A tryptophan in a loop of the minor tail protein lies at the heart of the site studied here, beside a short helix bearing acidic side chains. The binder is an antibody Fv. All structures and outcomes below are model predictions, not experimental results.

Target sequence: MMNEFVWKLEVEYPEGPNYAPPNWEPDDEYIDRFGTDQFWWPTVRRCYLSRSAAVNRANLLESYGARVRLFRSQPLTFEERNFQHTYPPLRSLPGGAE

Starting design: VH: QVQLQQSGPGLVKPSQTLSLTCAISGDSISSEDVIWNWIRQSPSRGLEWLGRINVGGPRKNDYALSVKSRITINPDTSKNQFSLQLNSVTPEDTAVYYCARGTIEEQFSPSIWGQGTLVTVSS VL: DIQMTQSPSSLSASVGDRVTITCRASQTIYSALAWYQQKPGKAPKLLIYAASTLQSGVPSRFSGSGSGTDFTLTISSLQPEDFATYYCQQTRSGLTFGQGTKVEIK

The predicted pose of the binder on its target:
Amino acid sequence: MMNEFVWKLEVEYPEGPNYAPPNWEPDDEYIDRFGTDQFWWPTVRRCYLSRSAAVNRANLLESYGARVRLFRSQPLTFEERNFQHTYPPLRSLPGGAE
Amino acid sequence: QVQLQQSGPGLVKPSQTLSLTCAISGDSISSEDVIWNWIRQSPSRGLEWLGRINVGGPRKNDYALSVKSRITINPDTSKNQFSLQLNSVTPEDTAVYYCARGTIEEQFSPSIWGQGTLVTVSS
Amino acid sequence: DIQMTQSPSSLSASVGDRVTITCRASQTIYSALAWYQQKPGKAPKLLIYAASTLQSGVPSRFSGSGSGTDFTLTISSLQPEDFATYYCQQTRSGLTFGQGTKVEIK
Repeated sequence: MMNEFVWKLEVEYPEGPNYAPPNWEPDDEYIDRFGTDQFWWPTVRRCYLSRSAAVNRANLLESYGARVRLFRSQPLTFEERNFQHTYPPLRSLPGGAE
Repeated sequence: QVQLQQSGPGLVKPSQTLSLTCAISGDSISSEDVIWNWIRQSPSRGLEWLGRINVGGPRKNDYALSVKSRITINPDTSKNQFSLQLNSVTPEDTAVYYCARGTIEEQFSPSIWGQGTLVTVSS
Repeated sequence: DIQMTQSPSSLSASVGDRVTITCRASQTIYSALAWYQQKPGKAPKLLIYAASTLQSGVPSRFSGSGSGTDFTLTISSLQPEDFATYYCQQTRSGLTFGQGTKVEIK
């Protein structure tokens, strides 16, 4: 009985190119943070680790005019996978501490 | 890891349509935090951004004013590619053309670029 | 329509020199500015975004500063691999590049 889940959003956006919410205007903080004066939708991750993070994002998207559906995964399981190690183990490397 | 591979003809006659394709590997064209750009460079005009699209959300088409009447950028999600079409070309459109990827983390600054394609517009 | 003007258009420098390149926007772009390095036959390489944030893998001798309309790229100690052309680029409204600054060996 694993209690680990991830949450996913499916977002339906308003139709039309270059949409912006009614009366939306960028302020200086927006332009400094995102580097643009055009409306860009808040980012949507492929998954969220908590329900509250997913719901907060969904509410933000809906406040701009999107429609959001919330999903939860089945319980997570993990399988170890091998990979090509590029770096040697740190056990003998000089000066590798932080 | 993310790589952009360009293809298309290197010679186009005046008044015809310039058409290039950018194939994406290591990422999806439909990624929501990503913008796909076309940029060109010539000795006389320097680096010139032509336009960009976002596919992983509401479609955004943002074109440079200088080419807005002649340019189209189209995604092909089934092939994980996007294309440039520039109509009614003249010799002034001779340049090296680049596709490029930007992400929201970099303020959508083009950070991963294709190899470049020299397109010569000549009779 | 935001125009970007770089200064100087070229400069000569020796290995170890401190190099500064400036970029001016025709209107405020806040911190929405990137710096690129380009070597002959290669695509531009992103060095700095958001005026001062160093792109991953870029040496710490590169730094950017400024906001509003006036921006500076600094190379604290020029290395042989730094001889290239440098471009600024605004992201606020569309994308506009400066005309470039060629850094040549003295």

The prefixes H: and L: mark the binder's heavy and light chains, numbered sequentially rather than by an antibody scheme; unprefixed residues are the target's. Initially, the heavy chain surrounds that tryptophan, Trp40, while the light chain meets the stretch from Asp28 to Asp37. The starting design serves as the current lead until displaced.

Trial 1 pairs H:G57D in CDR-H2 with L:Y30F in CDR-L1. The glycine grazes Tyr13, and the tyrosine rests on Asp28 and Ile31, hydrogen bonding to the former. The variant looks like a worse binder in the model and is set aside. It cannot be placed reliably on the target, so neither the added charge nor the missing hydroxyl can be singled out.

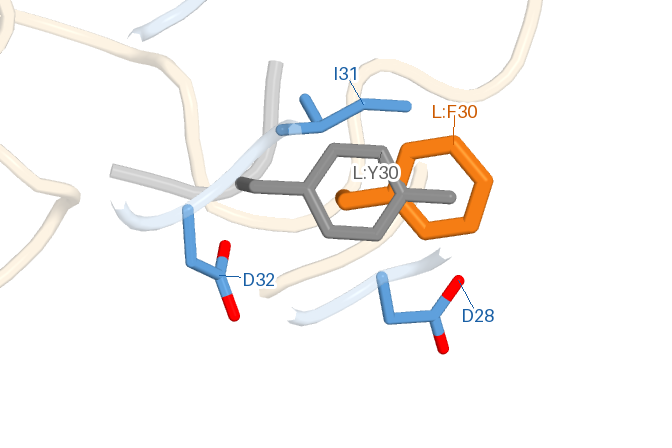
L:Y30F near Asp28, Ile31 and Asp32, with the old side chain gray, the new one orange and target residues blue. Only one of the repeated predictions is pictured each time, with dashes for its possible hydrogen bonds; the text goes by what most predictions agree on, which may be fewer bonds.

Trial 2 combines H:D33F in CDR-H1 with L:T91V in CDR-L3. The aspartate lies against Thr43, and the threonine hydrogen bonds to the Gly35 backbone. Bearing these substitutions, the binder is predicted to bind less strongly, and both are dropped. Each removes a polar group, but the binding geometry is too uncertain to reveal a cause.

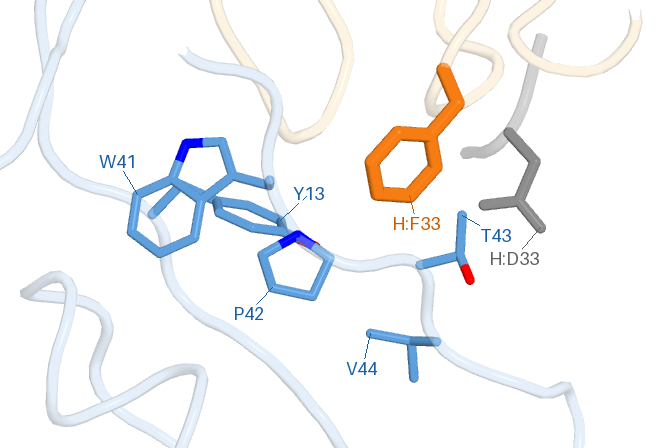
H:D33F with Tyr13 and Trp41 through Val44.

Trial 3 introduces H:E32W and L:S93Y, where the glutamate brushes Tyr13 and Val44 and the serine brushes Asp37. The predicted change in binding is a decrease, so the current lead stands. No dependable complex emerges; large rings may fit poorly at these margins.

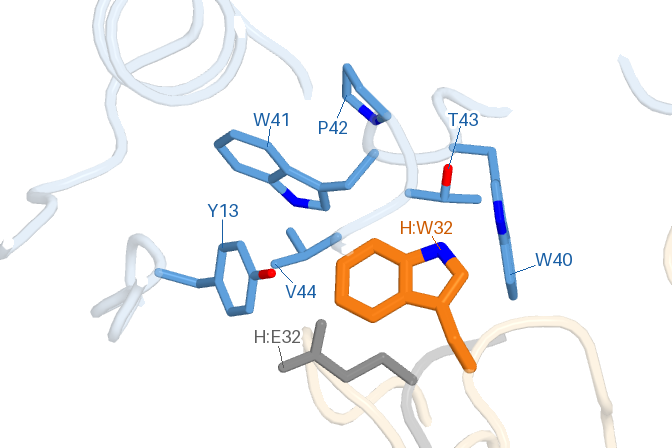
H:E32W with Tyr13 and Trp40 through Val44.

Trial 4 makes H:G56N and H:G57P. The first glycine has no lasting contact, and the second only skims Tyr13. The variant looks like a better binder in the model and becomes the current lead. H:Pro57 now packs against Tyr13, H:Asn56 stays unengaged, and H:Asp33 gains a hydrogen bond to Thr43. Replacing the glycines may stiffen CDR-H2 while giving the aromatic ring a nonpolar partner.

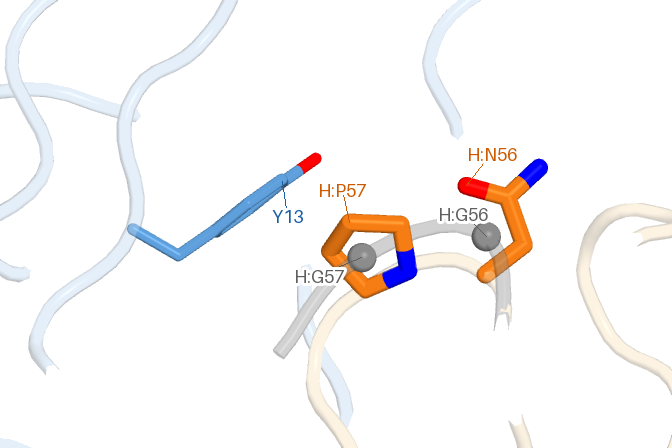
H:G57P and H:G56N beside Tyr13.

Trial 5 applies H:P58G and L:Y30H. The proline sits against Trp41, and the tyrosine still meets Asp28 and Ile31. With these substitutions, the binder is expected to bind more strongly, and both are retained. L:His30 loses the Asp28 hydrogen bond but extends its packing to Asp32, which loses a bond from L:Ser31. H:Gly58 makes only glancing contact, while H:Arg59 settles against Pro17. Histidine may suit the acidic helix, or glycine may let the loop reseat.

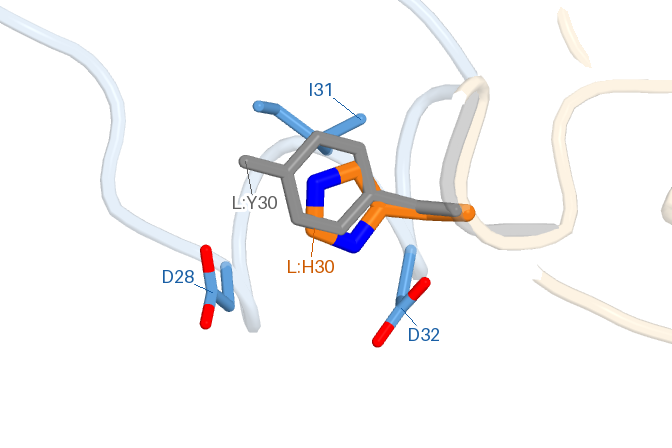
L:Y30H with Asp28, Ile31 and Asp32.

Trial 6 tests H:D33H and H:K60R. The aspartate now hydrogen bonds to Trp40 and Thr43; the lysine, in CDR-H2, lies on Trp40 and bonds to the Phe39 backbone. The computed change in binding is an increase, and the pair is carried forward. H:His33 bonds to Trp40 and packs on Thr43. H:Arg60 preserves the lysine's contacts, adding Asn18 packing and a bond to the Tyr19 backbone. Its broad guanidinium group plausibly bridges these target segments better than an amine.

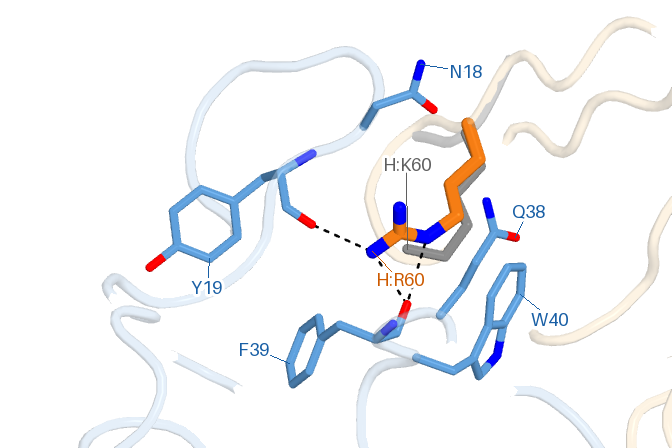
H:K60R with Asn18, Tyr19, Gln38, Phe39 and Trp40.

Trial 7 couples H:R52Y in CDR-H2 with H:I104L in CDR-H3. The arginine hydrogen bonds to Gln38, and the isoleucine contacts Phe34. The variant looks like a stronger binder in the model and takes over as the current lead. H:Tyr52 trades the Gln38 bond for packing on Trp40, and H:Leu104 stays on Phe34. H:His33 also packs on Trp40, while H:Glu32 engages Thr43 and the Val44 backbone. Fuller aromatic enclosure of the tryptophan is a likely explanation.

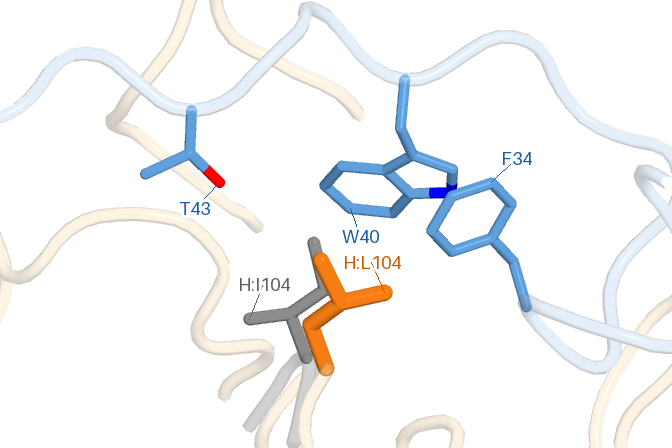
H:I104L with Phe34, Trp40 and Thr43.

Trial 8 examines H:R59K and L:R92K. H:Arg59 makes a backbone-to-backbone bond with Asn18. L:Arg92, in CDR-L3, touches Ile31, bonds through its backbone to Thr36 and Asp37, and forms a salt bridge with Asp37. Carrying both lysines, the binder is predicted to bind with essentially unchanged strength, and the arginines stay. The salt bridge disappears but the backbone bonds survive, suggesting that these positions work largely through their main chains.

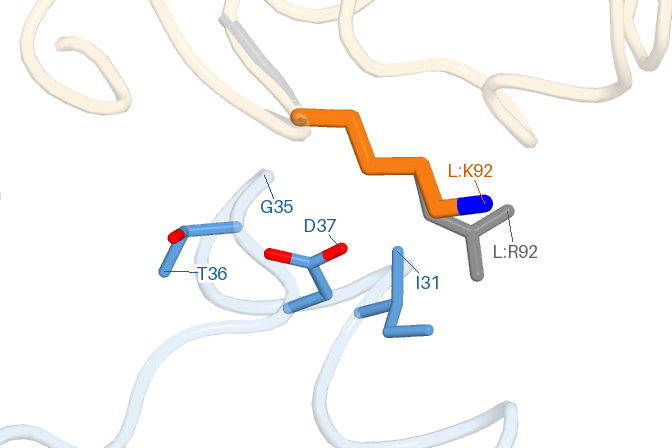
L:R92K with Ile31, Gly35, Thr36 and Asp37.

Trial 9 brings together H:Y52L and H:Q107I. The tyrosine flanks Trp40; the glutamine, in CDR-H3, lies on Phe34 and Gly35 and bonds to the Asp32 and Arg33 backbones. The predicted change in binding is a large decrease, and neither is kept. H:Leu52 loses steady contact, and H:Ile107 packs but has no side-chain group for hydrogen bonding. Bonds from H:Arg60 to Tyr19 and H:Asn61 to Asn18 also vanish. Losing the ring and the amide together probably loosens both sides of the site.

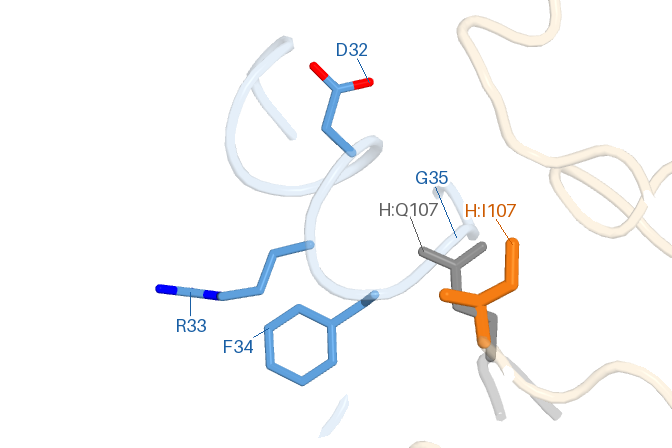
H:Q107I with Asp32 through Gly35.

Trial 10 makes the reversions H:H33D and H:R60K. In the current lead, the histidine contacts Trp40, Thr43 and the Trp41 backbone, and the arginine touches Asn18, Tyr19, Gln38, Phe39 and Trp40. The variant looks like a weaker binder in the model and is discarded. The aspartate hardly engages, the lysine holds only Phe39 and Trp40, and H:Glu32 and H:Tyr52 lose contacts. This agrees with trial 6, again without separating the two positions.

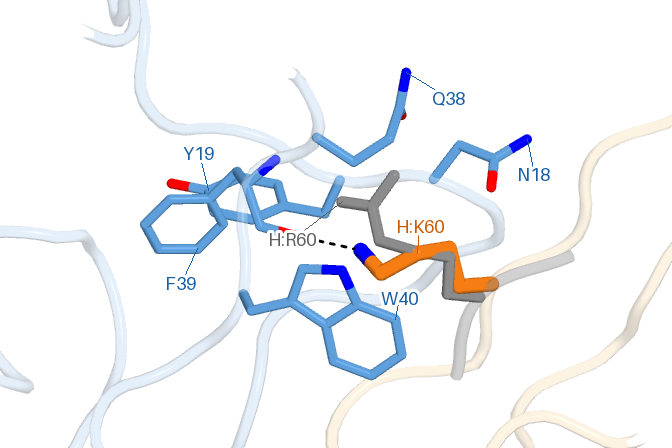
H:R60K with Asn18, Tyr19, Gln38, Phe39 and Trp40.

Trial 11 joins H:F108L in CDR-H3 with L:S93T. The phenylalanine abuts Trp40, and the serine is at the edge of Asp37. Bearing these substitutions, the binder is expected to bind about as strongly, leaving the current lead in place. H:Leu108 contacts Thr36 and Trp40, H:Leu104 reaches Trp40, and L:Thr93 bonds to Asp37, but H:His33 loses its Thr43 bond. Nonpolar packing at H:108 apparently need not be aromatic.

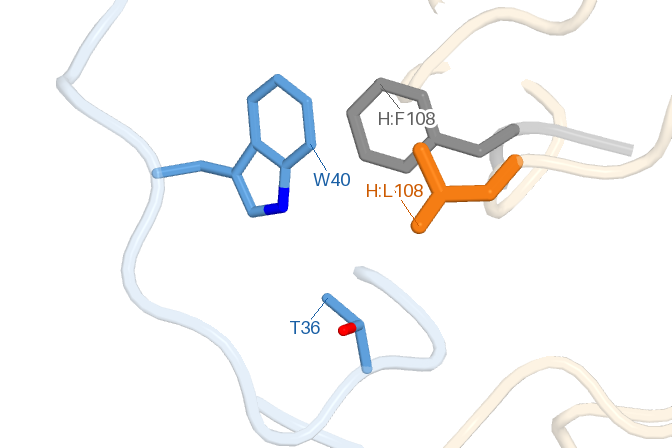
H:F108L with Thr36 and Trp40.

Trial 12 installs L:H30R and L:S31Y. The histidine covers Asp28, Ile31 and Asp32, bonding to the last, which the serine scarcely touches. The computed change in binding is negligible, and neither is adopted. L:Arg30 forms salt bridges with both aspartates, and L:Tyr31 rests on Asp32. The cost of stripping water from these charges may offset their attraction.

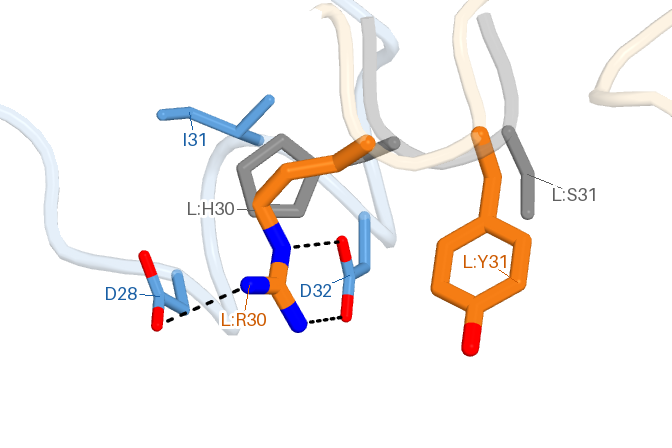
L:H30R and L:S31Y with Asp28, Ile31 and Asp32.

Trial 13 combines H:L104I with L:T91V. The leucine contacts Phe34, and the threonine bonds to the Gly35 backbone. In the model, the variant looks like neither a better nor a worse binder, so the current lead remains. Isoleucine keeps the Phe34 contact, whereas valine forfeits the Gly35 bond, and the H:Gln107–Arg33 and L:Arg92–Thr36 bonds lapse. This tolerance indirectly points to H:R52Y in trial 7 and H:D33F in trial 2 as the more influential substitutions.

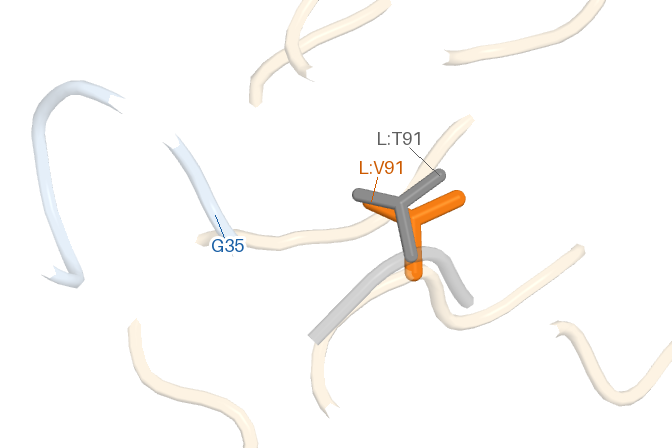
L:T91V beside Gly35.

Trial 14 pairs H:Y52G with H:R60W, replacing residues that both touch Trp40, the arginine also bonding to Tyr19, Gln38 and Phe39. With this pair, the binder is predicted to bind less strongly, and it is not retained. Glycine makes no stable contact. H:Trp60 meets Asn18, Gln38 and Trp40 but lacks the bonds to the Tyr19 and Phe39 backbones. A ring at H:60 seemingly cannot compensate for these combined losses.

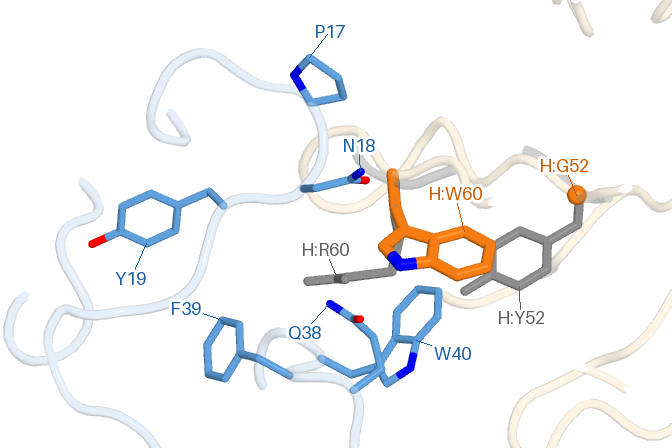
H:R60W and H:Y52G with Pro17 through Tyr19 and Gln38 through Trp40.

Trial 15 applies H:Y52F and H:F108L to rings that both lie against Trp40. The expected change in binding is close to none, and the current lead is kept. H:Phe52 maintains the packing, and H:Leu108 again meets Thr36 and Trp40. Gln38 exchanges its bond from H:Arg60 for one from H:Asp62. Alongside the leucine and glycine variants, this suggests that the ring at H:52 matters more than its hydroxyl.

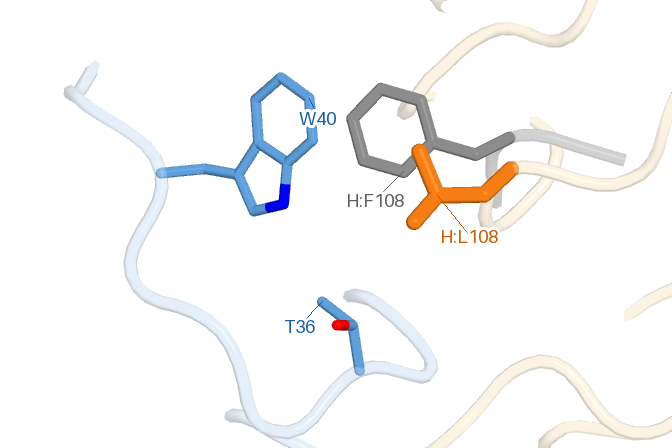
H:F108L with Thr36 and Trp40.

Trial 16 tests H:H33R with L:R92K. The histidine spans Trp40, Trp41 and Thr43, and the arginine pairs with Asp37. The variant looks like a poorer binder in the model and is dropped. H:Arg33 still meets Trp41 and Thr43 but leaves Trp40, H:Glu32 disengages, and the Asp37 salt bridge is lost. Since L:R92K is tolerated in trial 8, the long, charged side chain at H:33 is the likelier cause.

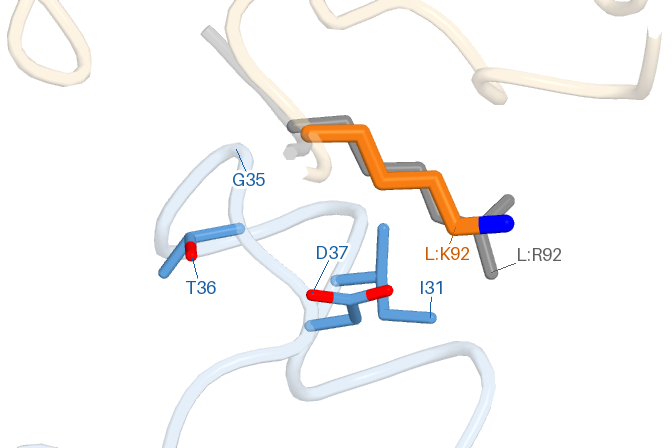
L:R92K with Ile31, Gly35, Thr36 and Asp37.

Trial 17 makes H:H33V and H:N56F. The histidine packs on Trp40 and Thr43 and bonds to Trp41 and Thr43; the asparagine has no regular partner. So substituted, the binder is predicted to bind with similar strength, and neither change is carried forward. Valine retains only the Trp40 packing, while H:Phe56 reaches Tyr13. Either the new contact compensates, or covering Trp40 is the main role of H:33.

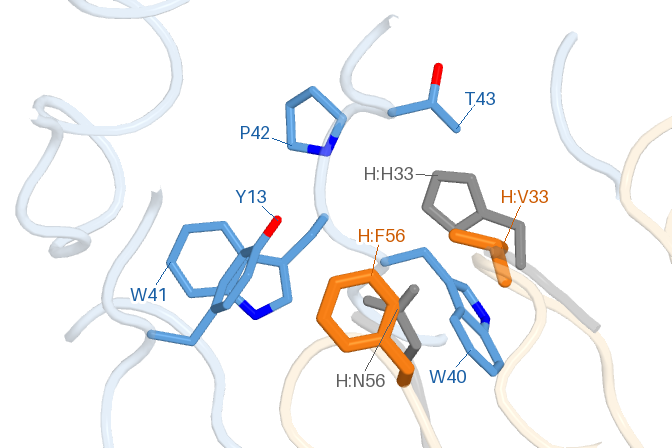
H:H33V and H:N56F with Tyr13 and Trp40 through Thr43.

Trial 18 combines H:R60Q with L:S93Y. The arginine links Asn18 and Tyr19 to Gln38, Phe39 and Trp40, and the serine grazes Asp37. The predicted change in binding is a decrease, and the current lead stands. Glutamine reproduces the arginine's contacts and tyrosine remains peripheral, so the contacts offer little explanation. The lost positive charge may matter, but L:S93Y also appears in the weaker variant of trial 3.

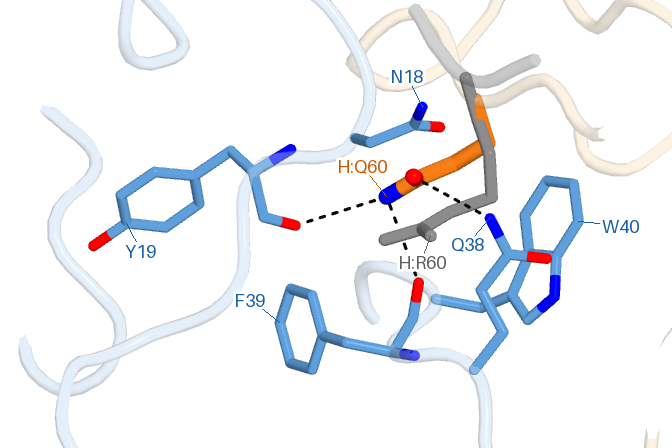
H:R60Q with Asn18, Tyr19, Gln38, Phe39 and Trp40.

The best design overall is that of trial 7, carrying H:D33H, H:R52Y, H:G56N, H:G57P, H:P58G, H:K60R, H:I104L and L:Y30H. It is predicted to bind far better than the starting design, with a confidently modelled interface.

Final design: VH: QVQLQQSGPGLVKPSQTLSLTCAISGDSISSEHVIWNWIRQSPSRGLEWLGYINVNPGRRNDYALSVKSRITINPDTSKNQFSLQLNSVTPEDTAVYYCARGTLEEQFSPSIWGQGTLVTVSS VL: DIQMTQSPSSLSASVGDRVTITCRASQTIHSALAWYQQKPGKAPKLLIYAASTLQSGVPSRFSGSGSGTDFTLTISSLQPEDFATYYCQQTRSGLTFGQGTKVEIK

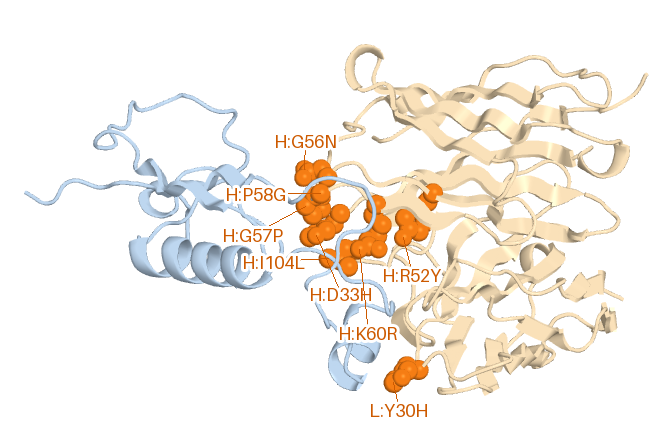
The final complex, with the target pale blue, the binder pale orange and side chains differing from the start as orange spheres.

The predictions favor a binder that encloses Trp40, with an aromatic ring at H:52, a compact residue such as histidine at H:33 and nonpolar bulk at H:108, supported by H:Ile35 and H:Asn54. They also favor arginine at H:60 to bridge the Tyr19 and Phe39 backbones, proline at H:57 against Tyr13, leucine or isoleucine at H:104 against Phe34, and glutamine at H:107 to bond to the helix backbone. Histidine or arginine at L:30 suits the acidic helix, though added salt bridges bring no evident gain, and H:59 and L:92 appear to contribute mainly backbone bonds. Because substitutions are tested in pairs, individual assignments remain inferences. The models argue against losing the H:52 ring, especially together with the H:107 amide, against arginine or phenylalanine at H:33, and, more tentatively, against replacing H:Arg60 or placing large aromatics at H:32 and L:93.